Scientist: The target is a thioredoxin family protein from Psychrobacter.

Target sequence: MTALRARIIAENPHLGTPEKIDKWWLLGTVGCHLCDIAEQLIHRFQAVQPIDYEKIDITDFDETLMMIFATNIPVILTSSKRLDYPFSVMDLQQLLTS

Starting minibinder: SENAIKIQFLEDRDAVLKVLYGILDILDELLASGSGISREKIEEMKRKVEEIIEGVKEYHWKRYRKKIAIYRALQ

A model of the two together, with the target as the first chain:
């Protein structure tokens, strides 16, 4: 698990549940057009790779934690990797490798 | 509220960045298509757009910090 995920869970314990921890986390906010583009890309990727993701709104974080992601959203955070916008299907495929 | 200020910051940032990332997408298409414009010229344009993107991020962040400080001072 990344240090960033561990910190997010420590400050937001509801994200540490079994049904969320094994998913990709799409960090963004409501009304973010770039985040909508990222989600559309993930949906197209899902047609060929059976991944699950959880949308997480960074405005729910306290300011210090939000600041880590705010200039880079949308961000995908997996159990081991971070991917900042812009990203392509090839970048999403790389998230599946070690 | 502080949450409203956070949301406005992210929306304002998003509105500008989507245009700039759209320009980068067009430049990447020109590289892939063999457009007749030199690769070096397109890469230079990309670097300039990337510099603008970083400036936009910094500008909106500083503006957000100013707004939140004023809001807190008035509480």
């Amino acid at each position: 698990m990344t240090a960033l995920r561990a910190r997010i869970i420590a400050e937001n314990p509801h994200l540490g549940t079994p049904e969320k921890i094994d998913k990709w986390w799409l960090l963004g906010t409501v009304g973010c057009h770039l985040c909508d583009i990222a989600e559309q890309l993930i949906h197209r990727f899902q047609a060929v790779q059976p991944i699950d993701y959880e949308k997480i709104d960074i405005t729910d974080f306290d300011e210090t934690l939000m600041m880590i992601f705010a200039t880079n959203i949308p961000v995908i955070l997996t159990s081991s990797k971070r991917l900042d916008y812009p990203f392509s299907v090839m970048d999403l495929q790389q998230l599946l490798t070690s | 509220s502080e949450n409203a200020i956070k949301i406005q910051f992210l929306e304002d940032r998003d509105a500008v960045l989507k245009v700039l990332y759209g320009i980068l997408d067009i430049l990447d298409e020109l590289l892939a298509s063999g457009s007749g414009i030199s690769r070096e010229k397109i890469e230079e344009m990309k670097r300039k757009v990337e510099e603008i993107i970083e400036g936009v991020k910094e500008y909106h962040w500083k503006r957000y910090r100013k707004k939140i400080a004023i809001y807190r001072a008035l509480q």

Every structure and binding outcome discussed here is computationally predicted, not measured. What does the binder swap K18V do?

Colleague: Predicted binding is much stronger, and this variant becomes the parent, the design that further swaps build on. On the binder's first helix, valine lies against target H33 and L34 just as lysine did, while binder Y64 gains contact with target M67. A compact, nonpolar side chain probably suits the patch around L34 better than a long, charged one.

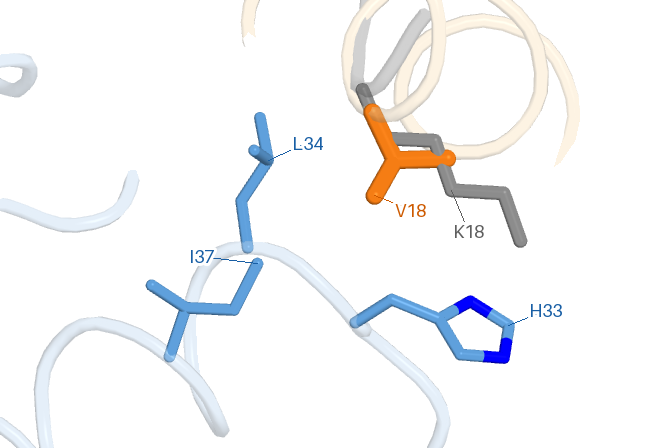
K18V beside target H33, L34 and I37, with the old side chain in gray, the new one in orange and target residues in blue. Each close-up shows one of several predicted models, with close polar atoms joined by dashes; a bond that most other predictions lack is treated as absent in the text.

Scientist: What about N3K+W61V?

Colleague: That brings a large predicted gain, and both swaps join the parent. In the first helix, N3 only grazed target T59, whereas lysine rests against it and forms a salt bridge with target D60. In the second helix, W61 touched target M67 and T71, and the smaller valine keeps only M67. Binder K6 and I7 also pick up target T59, and binder F9 reaches target M66. Charge pairing and reduced bulk may both help, but this step cannot separate them.

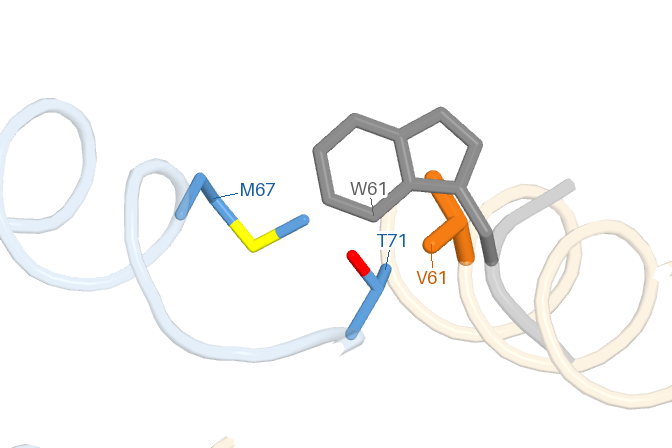
W61V with target M67 and T71.

Scientist: How does L17Q compare?

Colleague: It scores level with the parent, so leucine stays. This first-helix leucine hardly reaches target L34. Glutamine makes a hydrogen bond to the backbone of target T71, but binder R13 loses its own bond there, so the two changes may cancel.

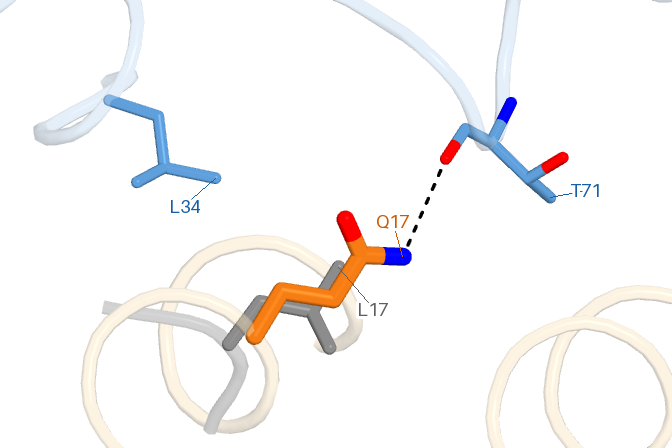
L17Q with target L34 and T71.

Scientist: And K6R+D14Q, both in the first helix?

Colleague: Predicted binding is weaker, and neither is kept. Arginine retains lysine's hydrogen bond to the backbone of target F61 and adds one to that of T59. Glutamine still bonds to the backbone of target H33 and L34, but lacks aspartate's bond to the H33 side chain. Binder R13 also loses its bonds to target T71 and I73. This step alone cannot assign the loss to either swap.

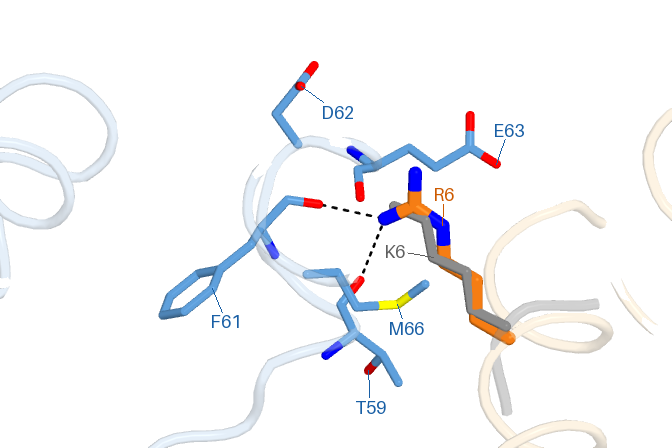
K6R among target T59, F61, D62, E63 and M66.

Scientist: What happens with Y71F?

Colleague: The predicted effect is neutral, and the parent stands. Neither ring makes a lasting contact with the target from this second-helix position, which may be why removing the hydroxyl matters little.

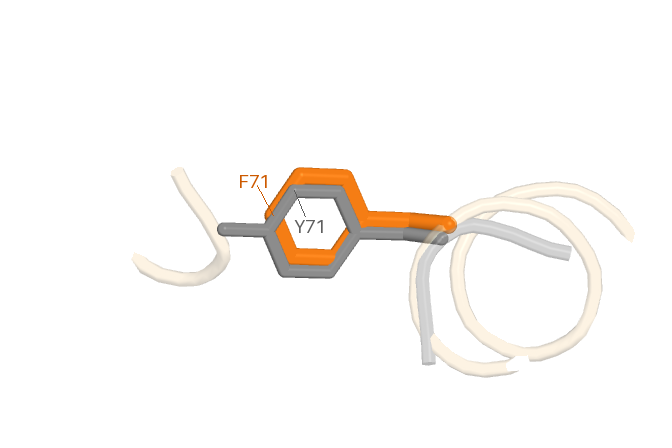
Y71F, with no target residue near enough to be drawn.

Scientist: What about R72H, next door?

Colleague: Predicted binding is essentially unchanged, so arginine remains. Its salt bridge with target E63 gives way to a glancing contact from the shorter histidine, and binder K57 slips off target T71. The bridge appears dispensable.

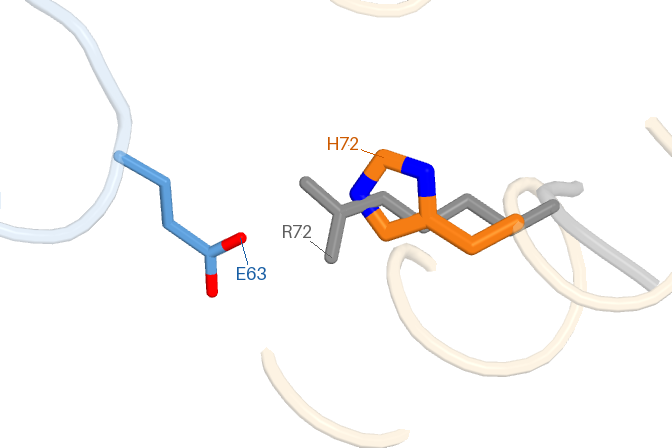
R72H with target E63.

Scientist: How does D14V+R65A fare?

Colleague: It scores far below the parent and is dropped. Valine still touches target C32 and H33, but its side chain cannot make aspartate's hydrogen bonds to H33 and L34. Binder R13 again loses its bonds to target T71 and I73. In the second helix, R65 only brushed target E63 and M67, and alanine has no stable contact. The lost hydrogen bonds seem the likelier cause, though neither swap is isolated.

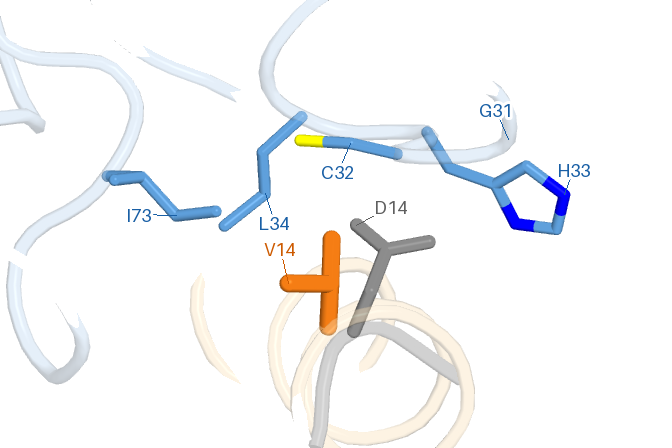
D14V among target G31, C32, H33, L34 and I73.

Scientist: And R13W+R72E?

Colleague: The predicted effect is negative, so the parent is unchanged. In the first helix, tryptophan lies against target A70 and T71, giving up arginine's hydrogen bonds to the backbone of A70, T71 and I73. Glutamate at binder position 72 loses the bridge to target E63 and carries the same charge as that residue. Ring bulk, repulsion or both could be responsible.

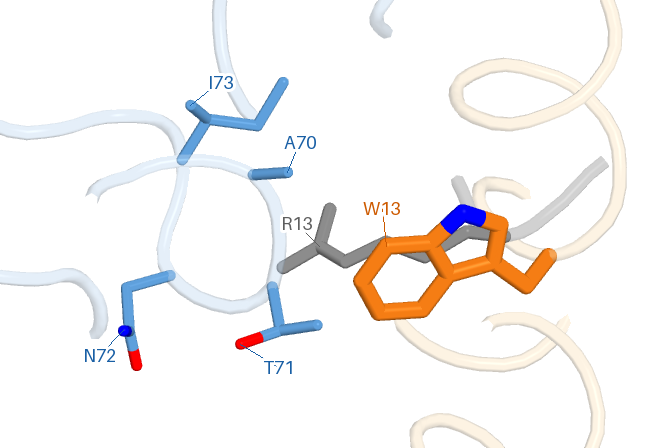
R13W beside target A70, T71, N72 and I73.

Scientist: What does K6R do alone?

Colleague: It scores about the same as the parent and is not adopted. Arginine adds a bond to the backbone of target T59 and a contact with E63, while binder F9 loses target M66. Since the parent is the same as for K6R+D14Q, that earlier loss now points toward D14Q.

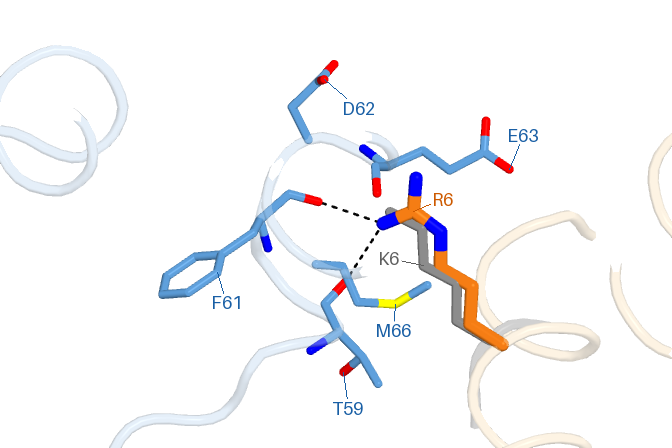
K6R with target T59, F61, D62, E63 and M66.

Scientist: How about I7K?

Colleague: There is no clear predicted gain or loss, and isoleucine stays. This first-helix position trades its contact with target T59 for hydrogen bonds to target T29 and the backbone of V30. Polar groups must shed water to form such bonds, which may offset their value.

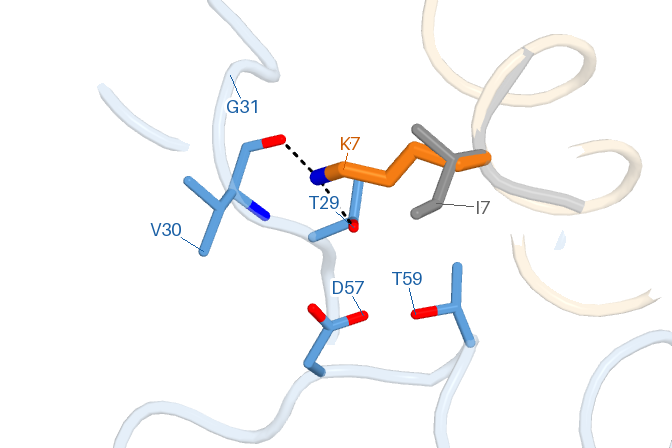
I7K among target T29, V30, G31, D57 and T59.

Scientist: What comes of L17Y?

Colleague: A large predicted loss, so the parent keeps leucine. Tyrosine only skims target L34 and T71, much as leucine skimmed L34, and binder K57 gains a bond to the T71 backbone. These contacts do not explain the drop.

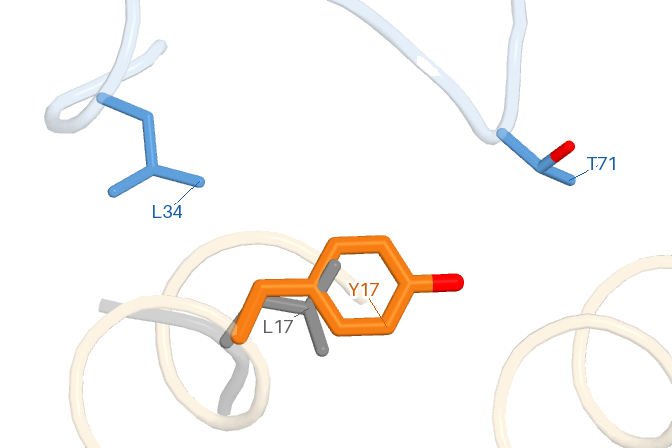
L17Y with target L34 and T71.

Scientist: And R72Y?

Colleague: Predicted binding holds steady, and the swap is set aside. Like histidine, tyrosine scarcely reaches target E63, and binder K57 loses contact with target T71. This is further evidence that the salt bridge contributes little.

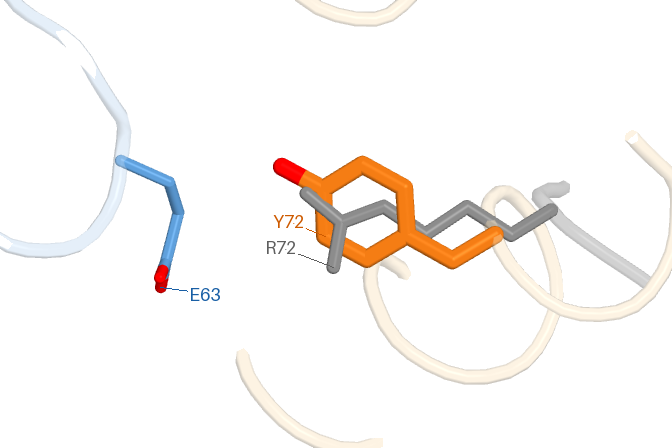
R72Y with target E63.

Scientist: What is the effect of L10N+V18L?

Colleague: Predicted binding is much weaker, and both are discarded. L10, on the first helix, nestles among target T29, I58, A70 and I73, while asparagine keeps only T29. Leucine at binder position 18 touches target H33 but loses valine's contact with L34. Binder I7 and F9 lose contacts too. A polar amide in a largely nonpolar pocket is a plausible cause, although V18L may share the blame.

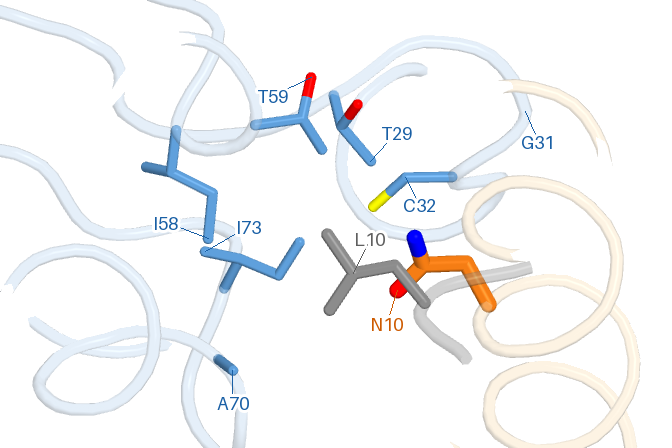
L10N among target T29, G31, C32, I58, T59, A70 and I73.

Scientist: How does D14Y do?

Colleague: It scores below the parent, so aspartate stays. The ring contacts target C32, L34 and I73, but the hydrogen bonds to H33 and L34 vanish. Those two residues begin a target helix, where exposed backbone NH groups tend to welcome a negative charge. That could explain why the glutamine, valine and tyrosine variants all fall behind.

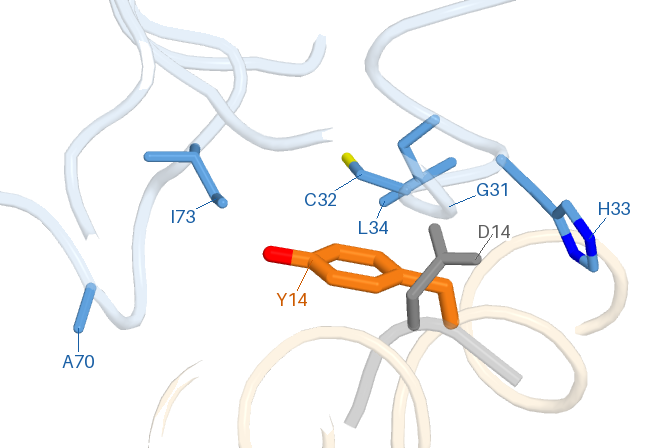
D14Y among target G31, C32, H33, L34, A70 and I73.

Scientist: What about R13L?

Colleague: The predicted effect is positive, and R13L enters the parent. Leucine stays against target T71 while giving up arginine's bonds to the backbone of A70, T71 and I73. Binder K57 now bonds to the T71 backbone, but it also does so in several losing variants, so that alone is no explanation. Perhaps leucine is cheaper to bury than arginine and easier to fit than tryptophan.

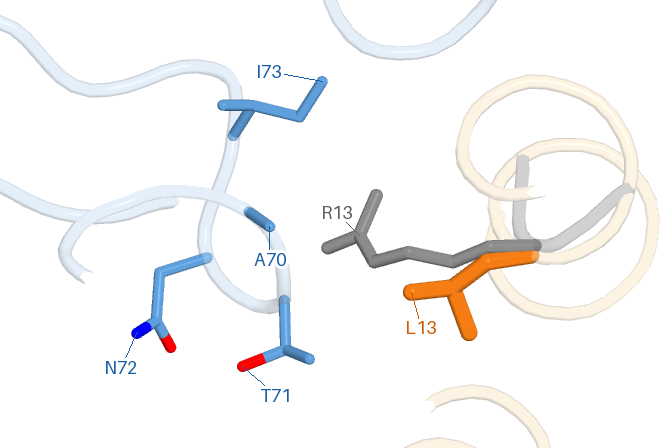
R13L beside target A70, T71, N72 and I73.

Scientist: And K6R on this parent?

Colleague: Again the predicted effect is neutral, and lysine remains. Arginine bonds to the backbone of target T59 as well as F61 and touches E63. Binder L17 gains target L34, while binder F9 loses target M66, apparently an even trade.

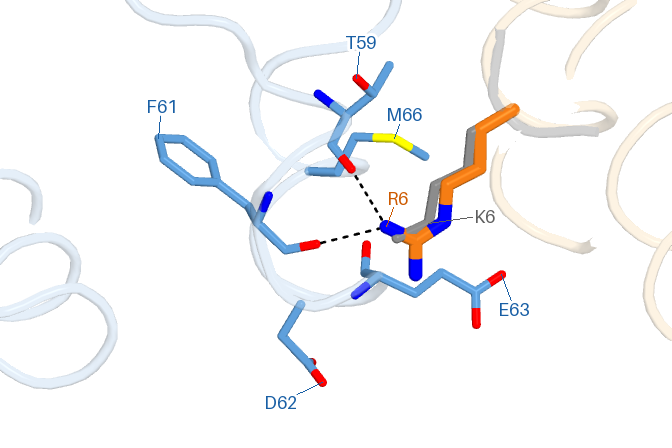
K6R near target T59, F61, D62, E63 and M66.

Scientist: How does E11Q+L30I compare?

Colleague: It scores on a par with the parent, and neither first-helix swap is retained. E11 only grazed target V30 and G31, whereas glutamine bonds to the V30 backbone and rests on G31. Binder I7 also reaches target V30. Binder position 30 has no consistent target contact with either side chain. The added contacts seem to count for little.

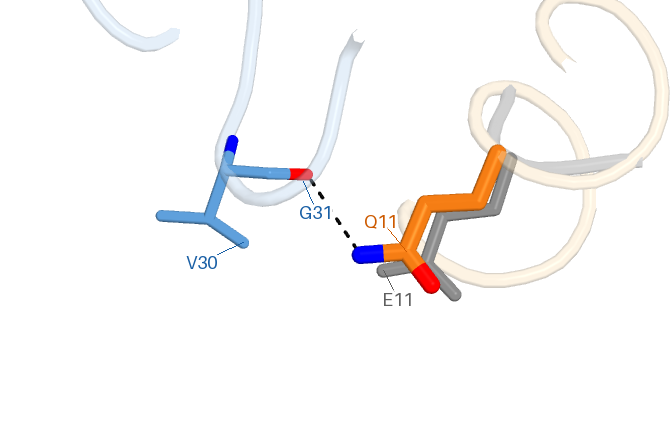
E11Q with target V30 and G31.

Scientist: What does K6I give?

Colleague: No real change in predicted binding, so lysine stays. Isoleucine keeps target M66 but loses T59 and the bond to the F61 backbone. Binder I7, F9 and L10 also shed contacts, while binder K3 gains a bond to the backbone of target T59 and binder L17 meets target L34. Lysine's hydrogen bond appears nonessential.

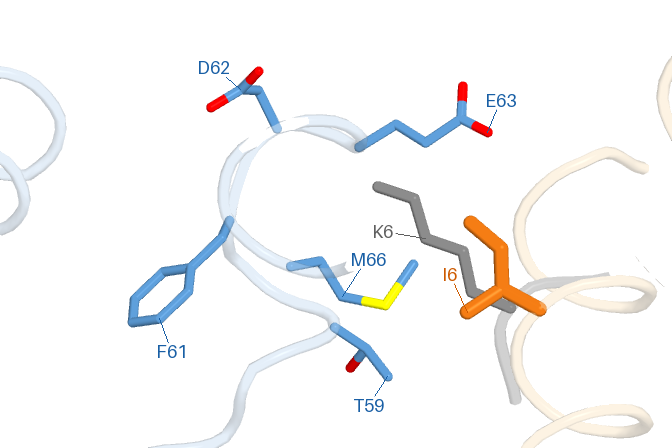
K6I among target T59, F61, D62, E63 and M66.

Scientist: And L17W+V18I?

Colleague: That is a predicted loss, and the parent stands. Tryptophan leans on target L34, which leucine only brushed, while isoleucine touches target H33 in place of valine's contact with L34. Binder D14 loses its bond to the L34 backbone, and binder K57 its bond to target T71. Extra bulk may shift the helix, but either swap could be responsible.

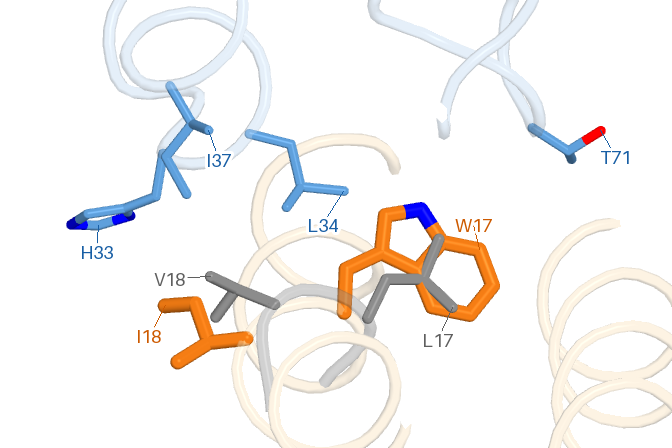
L17W and V18I with target H33, L34, I37 and T71.

Scientist: Which design comes out best overall?

Colleague: The one carrying N3K+R13L+K18V+W61V. Its predicted binding is much stronger than that of the starting design, and its interface is modelled with confidence.

Final sequence: SEKAIKIQFLEDLDAVLVVLYGILDILDELLASGSGISREKIEEMKRKVEEIIEGVKEYHVKRYRKKIAIYRALQ

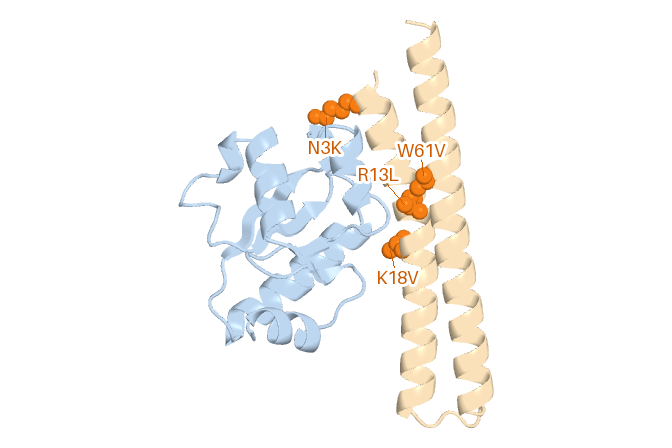
The whole final complex, with the target in pale blue, the binder in pale orange and the side chains that differ from the start as orange spheres.

Scientist: So what does this target want from a binder?

Colleague: The predictions favor a first helix with nonpolar side chains around one aspartate. Binder D14 hydrogen-bonds to target H33 and L34, and binder L10 fills the pocket formed by target T29, I58, A70 and I73. Binder F9 covers target M66, M67 and A70, and binder Y21 meets target L34, Y85 and P86, though no swap tests either ring. The clearest single preferences are for modest nonpolar residues over long, charged ones: valine at binder position 18, against target L34, and leucine at 13, against target T71.

Lysine at binder position 3, paired with target D60, and valine at 61, against target M67, are favored as a pair. From the second helix, binder K57 bonds to target T71 and N72, while binder Y64, R65 and R72 gather around target E63.

Binder positions 6, 7, 11, 30 and 71 tolerate the swaps tried, and 72 accepts histidine or tyrosine. The predictions argue against replacing D14 or placing a large aromatic ring at 17. On evidence from paired swaps only, they also disfavor a polar residue at 10, tryptophan at 13 with glutamate at 72, and enlarging V18. An extra hydrogen bond is not by itself a reason to expect stronger binding.